Client: An isoleucine sits on a short helix beside the strands that form my site on the chemotaxis protein CheW, from an unclassified Chloroflexota.

The target sequence is MEDQLVVFDLANEHYGLDIAAVEGIIKMQAITAVPRAPTFVEGVTNLRGKVLPVIDLRKRFGLPSNETTKDTRIVVVEMGGATVGIVVDGVSEVLRVNRDVIEPPSPIVTTVDSSFIRGIANLTERLVILLDLGKVLNTQEKVELRSLPVAG

The starting minibinder is QSFRFLFGLSSEVLKEVVDEAAEILREGGEFGAEMRAILAGLQVIAEKGQRDEFEDLEEEYEDSDDLEIVFEMLKIVYLRLKRRQQ

Predicted complex (target, then binder):
Amino acid sequence: MEDQLVVFDLANEHYGLDIAAVEGIIKMQAITAVPRAPTFVEGVTNLRGKVLPVIDLRKRFGLPSNETTKDTRIVVVEMGGATVGIVVDGVSEVLRVNRDVIEPPSPIVTTVDSSFIRGIANLTERLVILLDLGKVLNTQEKVELRSLPVAG
Amino acid sequence: QSFRFLFGLSSEVLKEVVDEAAEILREGGEFGAEMRAILAGLQVIAEKGQRDEFEDLEEEYEDSDDLEIVFEMLKIVYLRLKRRQQ
Repeated sequence: MEDQLVVFDLANEHYGLDIAAVEGIIKMQAITAVPRAPTFVEGVTNLRGKVLPVIDLRKRFGLPSNETTKDTRIVVVEMGGATVGIVVDGVSEVLRVNRDVIEPPSPIVTTVDSSFIRGIANLTERLVILLDLGKVLNTQEKVELRSLPVAG
Repeated sequence: QSFRFLFGLSSEVLKEVVDEAAEILREGGEFGAEMRAILAGLQVIAEKGQRDEFEDLEEEYEDSDDLEIVFEMLKIVYLRLKRRQQ
């Protein structure tokens, strides 16, 4: 029984998402700020003619924000019934992991609030923090995300 | 170069080709950040079965040396699979 994880970097730590939640990975592109958007919303961008809200998890998690580089990517995900982009510092790989290596979150191991975390994949060379996208935003924040403007 | 040679594969074989190419390139050593992003993107597309998105990725990386290396590896893996069917 294996999970496939899209592994990416935020603030020099490795994070993962179930591949089933990932719709795509695109290069960083210009993000248009939205006046009065919730603080977790970086703005919007155009993805193949559709408006894509963009979230900065570094701000959501209280992590340092790195400047955009050539390795910066937007991971497109389904979150709470909406398609959103997540800015990440880089994408490492799609990794197959046995569910047996996934451990409960530990405050000693991670700096991110354990309520956002599905588990930790404890691999020989590194730890991968598995996010639970269903818990990253609370109910109010999910409503706010779905209420953002849609470009015509 | 074009991903169109992959369009005739079953979903299972397509995932196998993309996954094997990614594994070979990972084991090959100098596996840069752009190549990692290209391969992860291909694996997501193969998993979802949304083959028209291969062309979007192809356009996004059209001038990339890393994309050319990925094309070459995909062709090698594809031809190995055809040979085994003989």

Consultant: That is target Ile19, which faces the binder's second helix. The first and third helices reach charged residues flanking the site. Every structure and outcome here is a model's prediction, with no experiment behind it.

Client: How does p.Glu34Phe affect recognition of the target?

Consultant: Predicted recognition suffers greatly. Binder Glu34, on helix two, only grazes target Lys27 and Arg73, yet the variant has no reliable pose. An acid probably suits those positive neighbours better than a bulky ring.

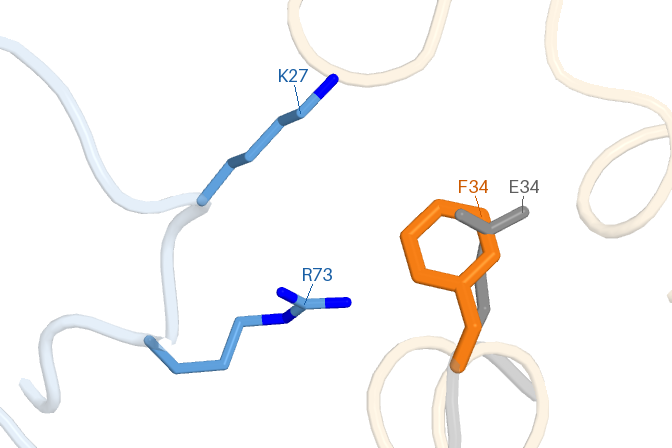
The p.Glu34Phe site beside target Lys27 and Arg73, with the old side chain gray, the new one orange and target residues blue. The close-ups each come from a single predicted structure, whose polar contacts are dashed; the text counts only contacts that most of the models share.

Client: Does p.Arg36Val improve binding?

Consultant: No, it is a predicted regression. Binder Arg36, on helix two, rests against target Ser92 and hydrogen-bonds to its backbone. Valine keeps the packing but cannot supply that bond, which may explain the loss.

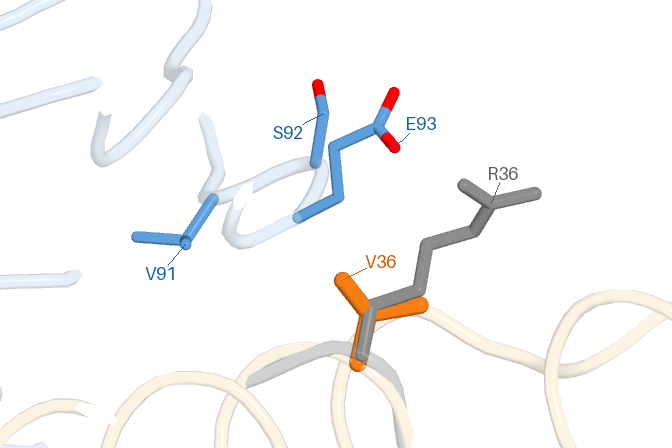
The p.Arg36Val edit with target Val91, Ser92 and Glu93.

Client: Is p.Lys48Leu expected to enhance or reduce affinity?

Consultant: To reduce it sharply. Binder Lys48, late in helix two, donates a hydrogen bond to the backbone of target Ala20. Leucine has no side-chain donor, and no convincing complex emerges.

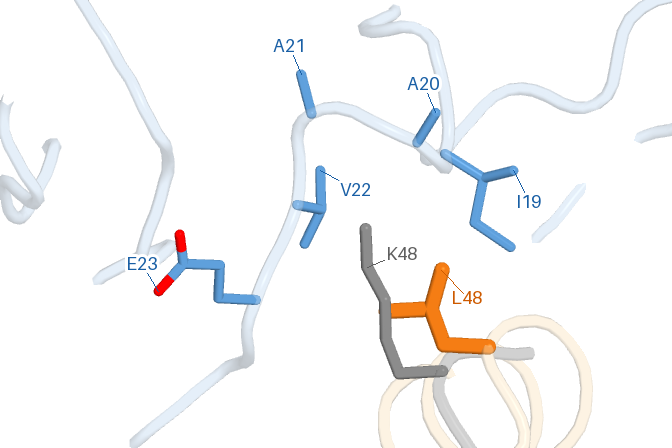
The p.Lys48Leu edit with target residues Ile19 through Glu23.

Client: Do p.Ala40Val and p.Tyr61Ile together bind better or worse than the incumbent?

Consultant: Much worse, by prediction. Binder Ala40 nestles against target Glu93, while Tyr61, on helix three, lies against target Lys27 and hydrogen-bonds to Arg73. The variant's placement is uncertain; crowding at 40 or losing the tyrosine could be responsible.

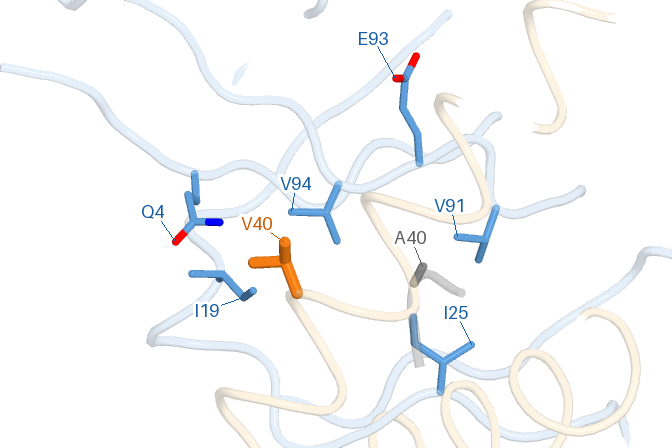
The p.Ala40Val edit, overlaid on the earlier design's pose, near target Val91, Glu93 and Val94.

Client: What's the verdict on p.Asp19Phe with p.Ala33Val?

Consultant: Indifferent: no real predicted change. On helix one, binder position 19 trades a salt bridge with target Arg96 for packing against Gln4, Val94 and Arg96, perhaps an even exchange. Position 33 touches target Asp71 either way. The starting design remains the incumbent.

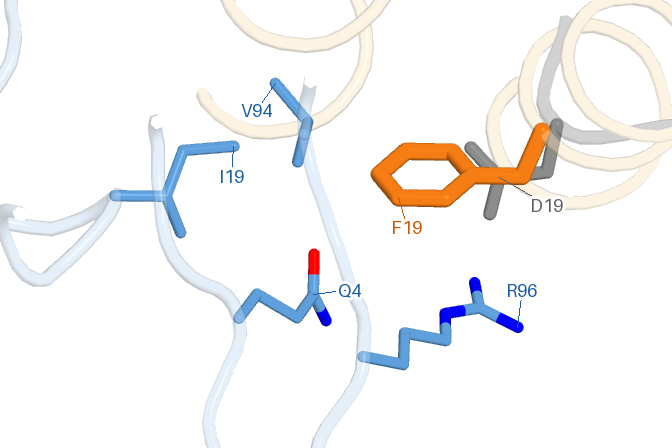
The p.Asp19Phe edit with target Gln4, Val94 and Arg96.

Client: What does p.Gln43Ile do for recognition?

Consultant: Predicted recognition improves. Both residues pack against target Val94 from helix two, but isoleucine's hydrocarbon side chain plausibly matches that valine better than a polar amide does. This becomes the incumbent.

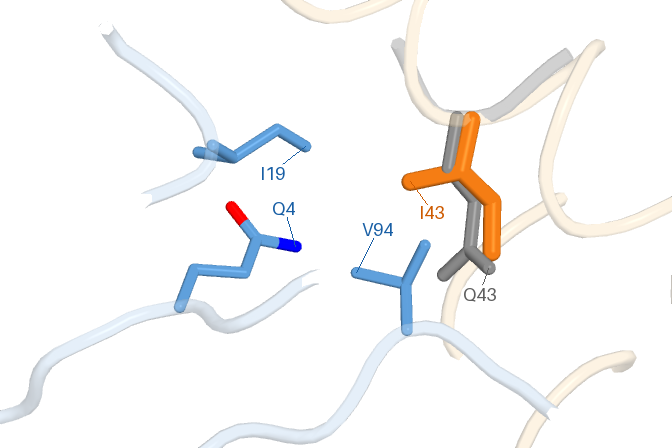
The p.Gln43Ile edit with target Gln4, Ile19 and Val94.

Client: Is p.Ala37Asp with p.Ile43Asn an improvement?

Consultant: No, a large predicted regression, with no trustworthy pose. Binder Ala37 sits at the fringe of target Arg73 and Val91, and Ile43 covers target Val94. Both edits put polar groups near nonpolar surface, so either could be costly.

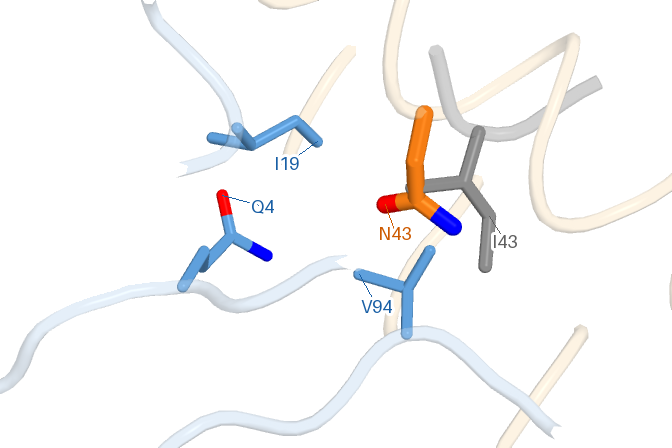
The p.Ile43Asn edit with target Gln4, Ile19 and Val94.

Client: Should p.Asp19Ala with p.Lys48Glu enhance or reduce affinity?

Consultant: They are expected to reduce it. Binder position 19 loses its salt bridge with target Arg96. Position 48 loses its bond to target Ala20 and merely brushes Val22 and Glu23, where like charges may repel. The effects cannot be separated.

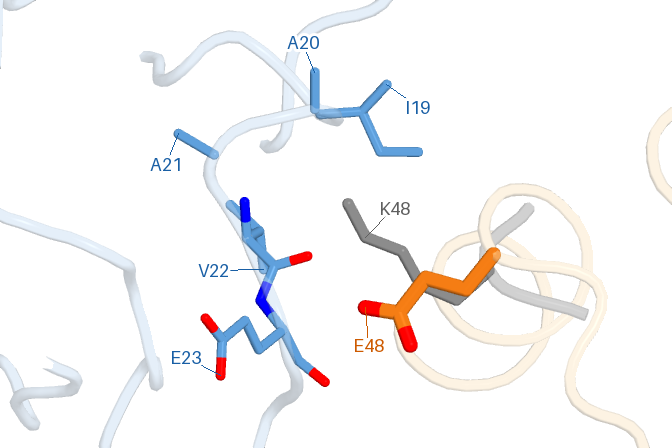
The p.Lys48Glu edit with target Ala20, Val22 and Glu23.

Client: Tell me whether p.Val44Phe with p.Lys48Ala beats the incumbent.

Consultant: Predicted binding is far worse, and the binder finds no dependable placement. Its Val44 fits against target Ile19 and Val22, where a ring may be too big. Alanine also removes the donor at 48, so size alone cannot be blamed.

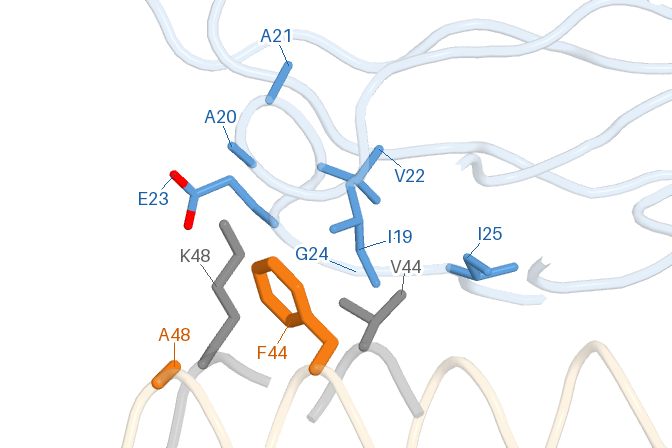
The p.Val44Phe and p.Lys48Ala edits, overlaid on the earlier design's pose, with target residues Ile19 through Ile25.

Client: And the verdict on p.Asp19Arg with p.Glu47Tyr?

Consultant: Favorable: stronger predicted binding. Binder Arg19 hydrogen-bonds to target Gln4 and lies against Arg96 despite their like charges, while binder Glu16 takes over the salt bridge to Arg96. On helix two, Tyr47 covers target Ile19 and Ala20, where glutamate reached only Ile19. Either edit may drive the gain, and both carry forward.

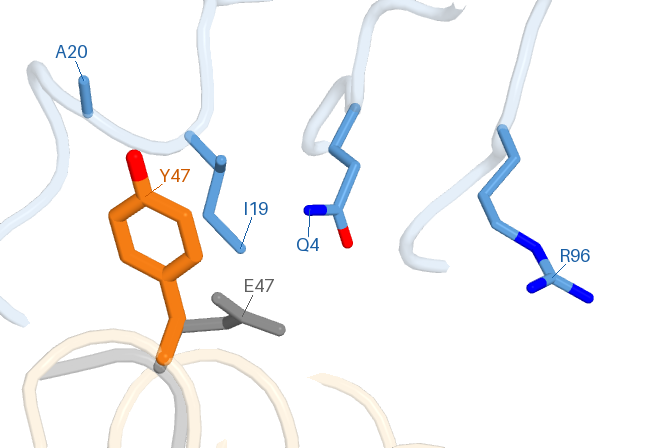
The p.Glu47Tyr edit with target Ile19 and Ala20.

Client: How does recognition respond to p.Tyr61Trp?

Consultant: It suffers in the prediction. Tryptophan lies against target Lys27 and Arg73 but lacks tyrosine's hydrogen bond to Arg73, suggesting that the hydroxyl matters. A salt bridge gained between binder Arg26 and target Glu93 does not compensate.

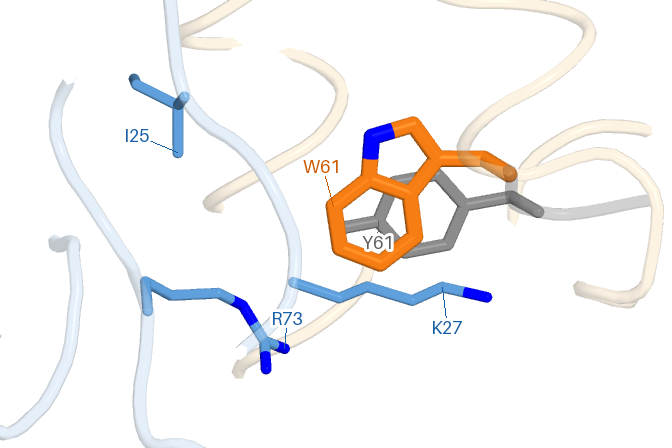
The p.Tyr61Trp edit with target Ile25, Lys27 and Arg73.

Client: Does p.Ser11Pro with p.Val44Ile improve binding?

Consultant: No, it is a steep predicted regression. Binder Ile44 adds target Val6 and Ile25 to valine's partners, and the Arg26 bridge appears, so the contacts don't explain it. Position 11 has no lasting target contact, but proline may disrupt helix one; isoleucine might also crowd the interface.

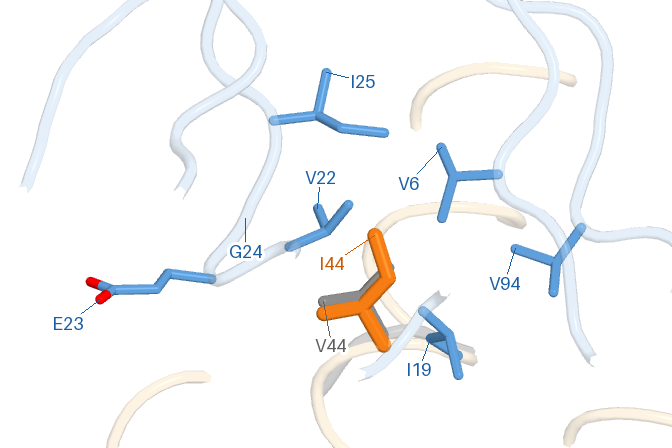
The p.Val44Ile edit with target Val6, Ile19, Val22 and Ile25.

Client: Is p.Tyr47Phe with p.Tyr61Met enhancing or reducing?

Consultant: Expected to be strongly reducing. Binder Phe47 still covers target Ile19 and Ala20, but Met61 lets go of Lys27 and Arg73, making it the likelier cause, though unproven. Binder Glu34 and Glu53 gain salt bridges, while Glu16, Ala33 and Ala37 lose their target contacts.

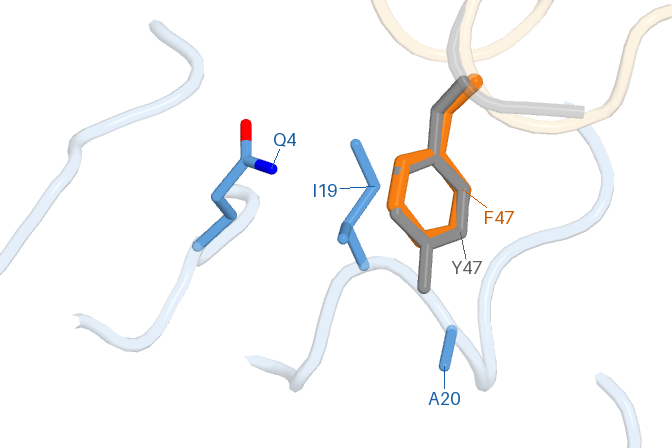
The p.Tyr47Phe edit with target Gln4, Ile19 and Ala20.

Client: Does p.Ala37Val leave binding better or worse?

Consultant: Far worse, as modelled. Valine adds target Val91 to alanine's contact with Arg73. The binder's Arg26 bridge appears, but its Glu16 bridge and Ala33 packing vanish. I infer that extra bulk here nudges the binder out of position.

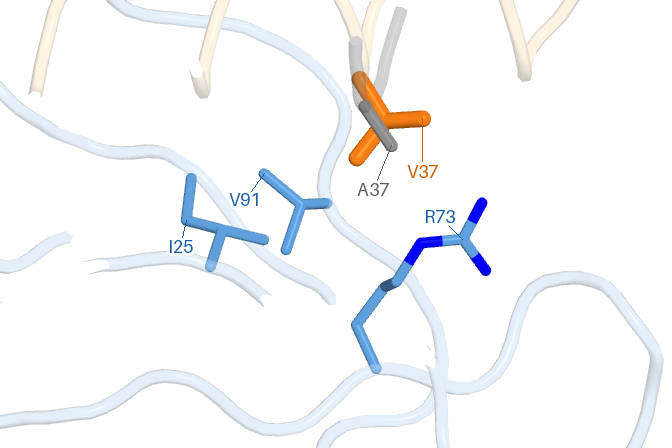
The p.Ala37Val edit with target Ile25, Arg73 and Val91.

Client: What's the verdict on p.Lys15Gln with p.Gly41Asn?

Consultant: Favorable: predicted binding strengthens. On helix one, binder Gln15 hydrogen-bonds to target Gln4, which lysine only skimmed. On helix two, Asn41 packs against target Ile25 and bonds to its backbone, where glycine hardly made contact. Both amides find partners, so the credit stays with the pair, which joins the incumbent.

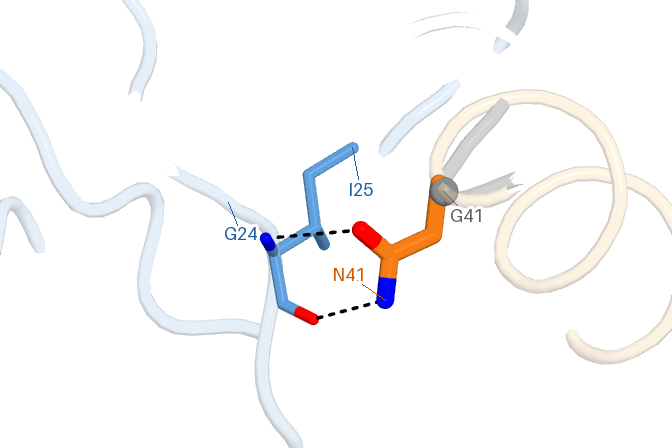
The p.Gly41Asn edit with target Gly24 and Ile25.

Client: How do p.Glu34Asp and p.Leu42Ala affect recognition?

Consultant: Predicted recognition suffers. Binder Asp34 forms a salt bridge with target Arg73, which glutamate only grazed, and position 42 has no stable target contact either way. The contacts leave this unexplained, though leucine might support the binder's own fold.

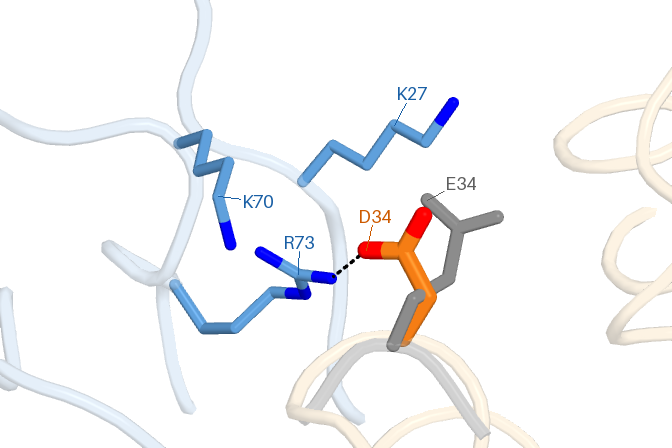
The p.Glu34Asp edit with target Lys27, Lys70 and Arg73.

Client: Which design comes out best overall?

Consultant: The incumbent from round fifteen, carrying p.Lys15Gln, p.Asp19Arg, p.Gly41Asn, p.Gln43Ile and p.Glu47Tyr. It is predicted to bind far better than the start, with a confidently modelled interface.

Its sequence is QSFRFLFGLSSEVLQEVVREAAEILREGGEFGAEMRAILANLIVIAYKGQRDEFEDLEEEYEDSDDLEIVFEMLKIVYLRLKRRQQ

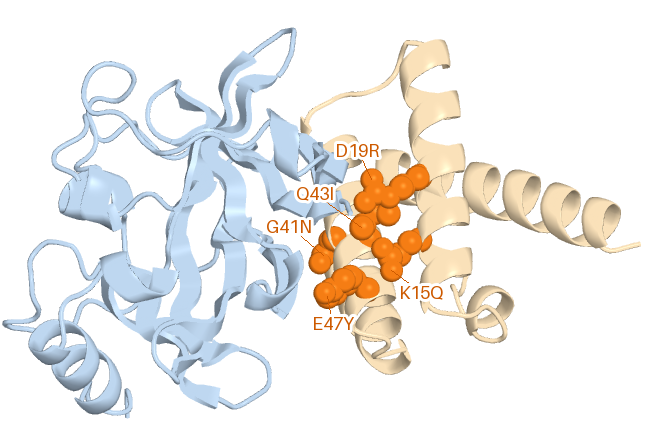
The final complex, with the target pale blue, the binder pale orange and side chains that differ from the start as orange spheres.

Client: So what does this target want from a binder?

Consultant: The predictions favor a nonpolar core on helix two: binder Ile43 against target Val94, Val44 against Ile19 and Val22, and Tyr47 over Ile19 and Ala20. Binder positions 37 and probably 40 are best kept small.

Around that core, they favor polar side chains with specific partners. Binder Asn41 bonds to the backbone of target Ile25, Gln15 and Arg19 to Gln4, and Tyr61 to Arg73. Binder Glu16 and Asp56 pair with target Arg96 and Arg48, Glu60 engages Lys27, and Lys48 ends up bridging to Glu23. Arginine is preferred to valine at binder position 36, although it finally only packs against target Ser92.

They disfavor a ring at 34, added bulk at 37 and replacing binder Lys48 or Tyr61. Larger residues at 44 and proline in helix one are suspect, though they appear only in paired edits. Extra contacts alone do not ensure stronger predicted binding.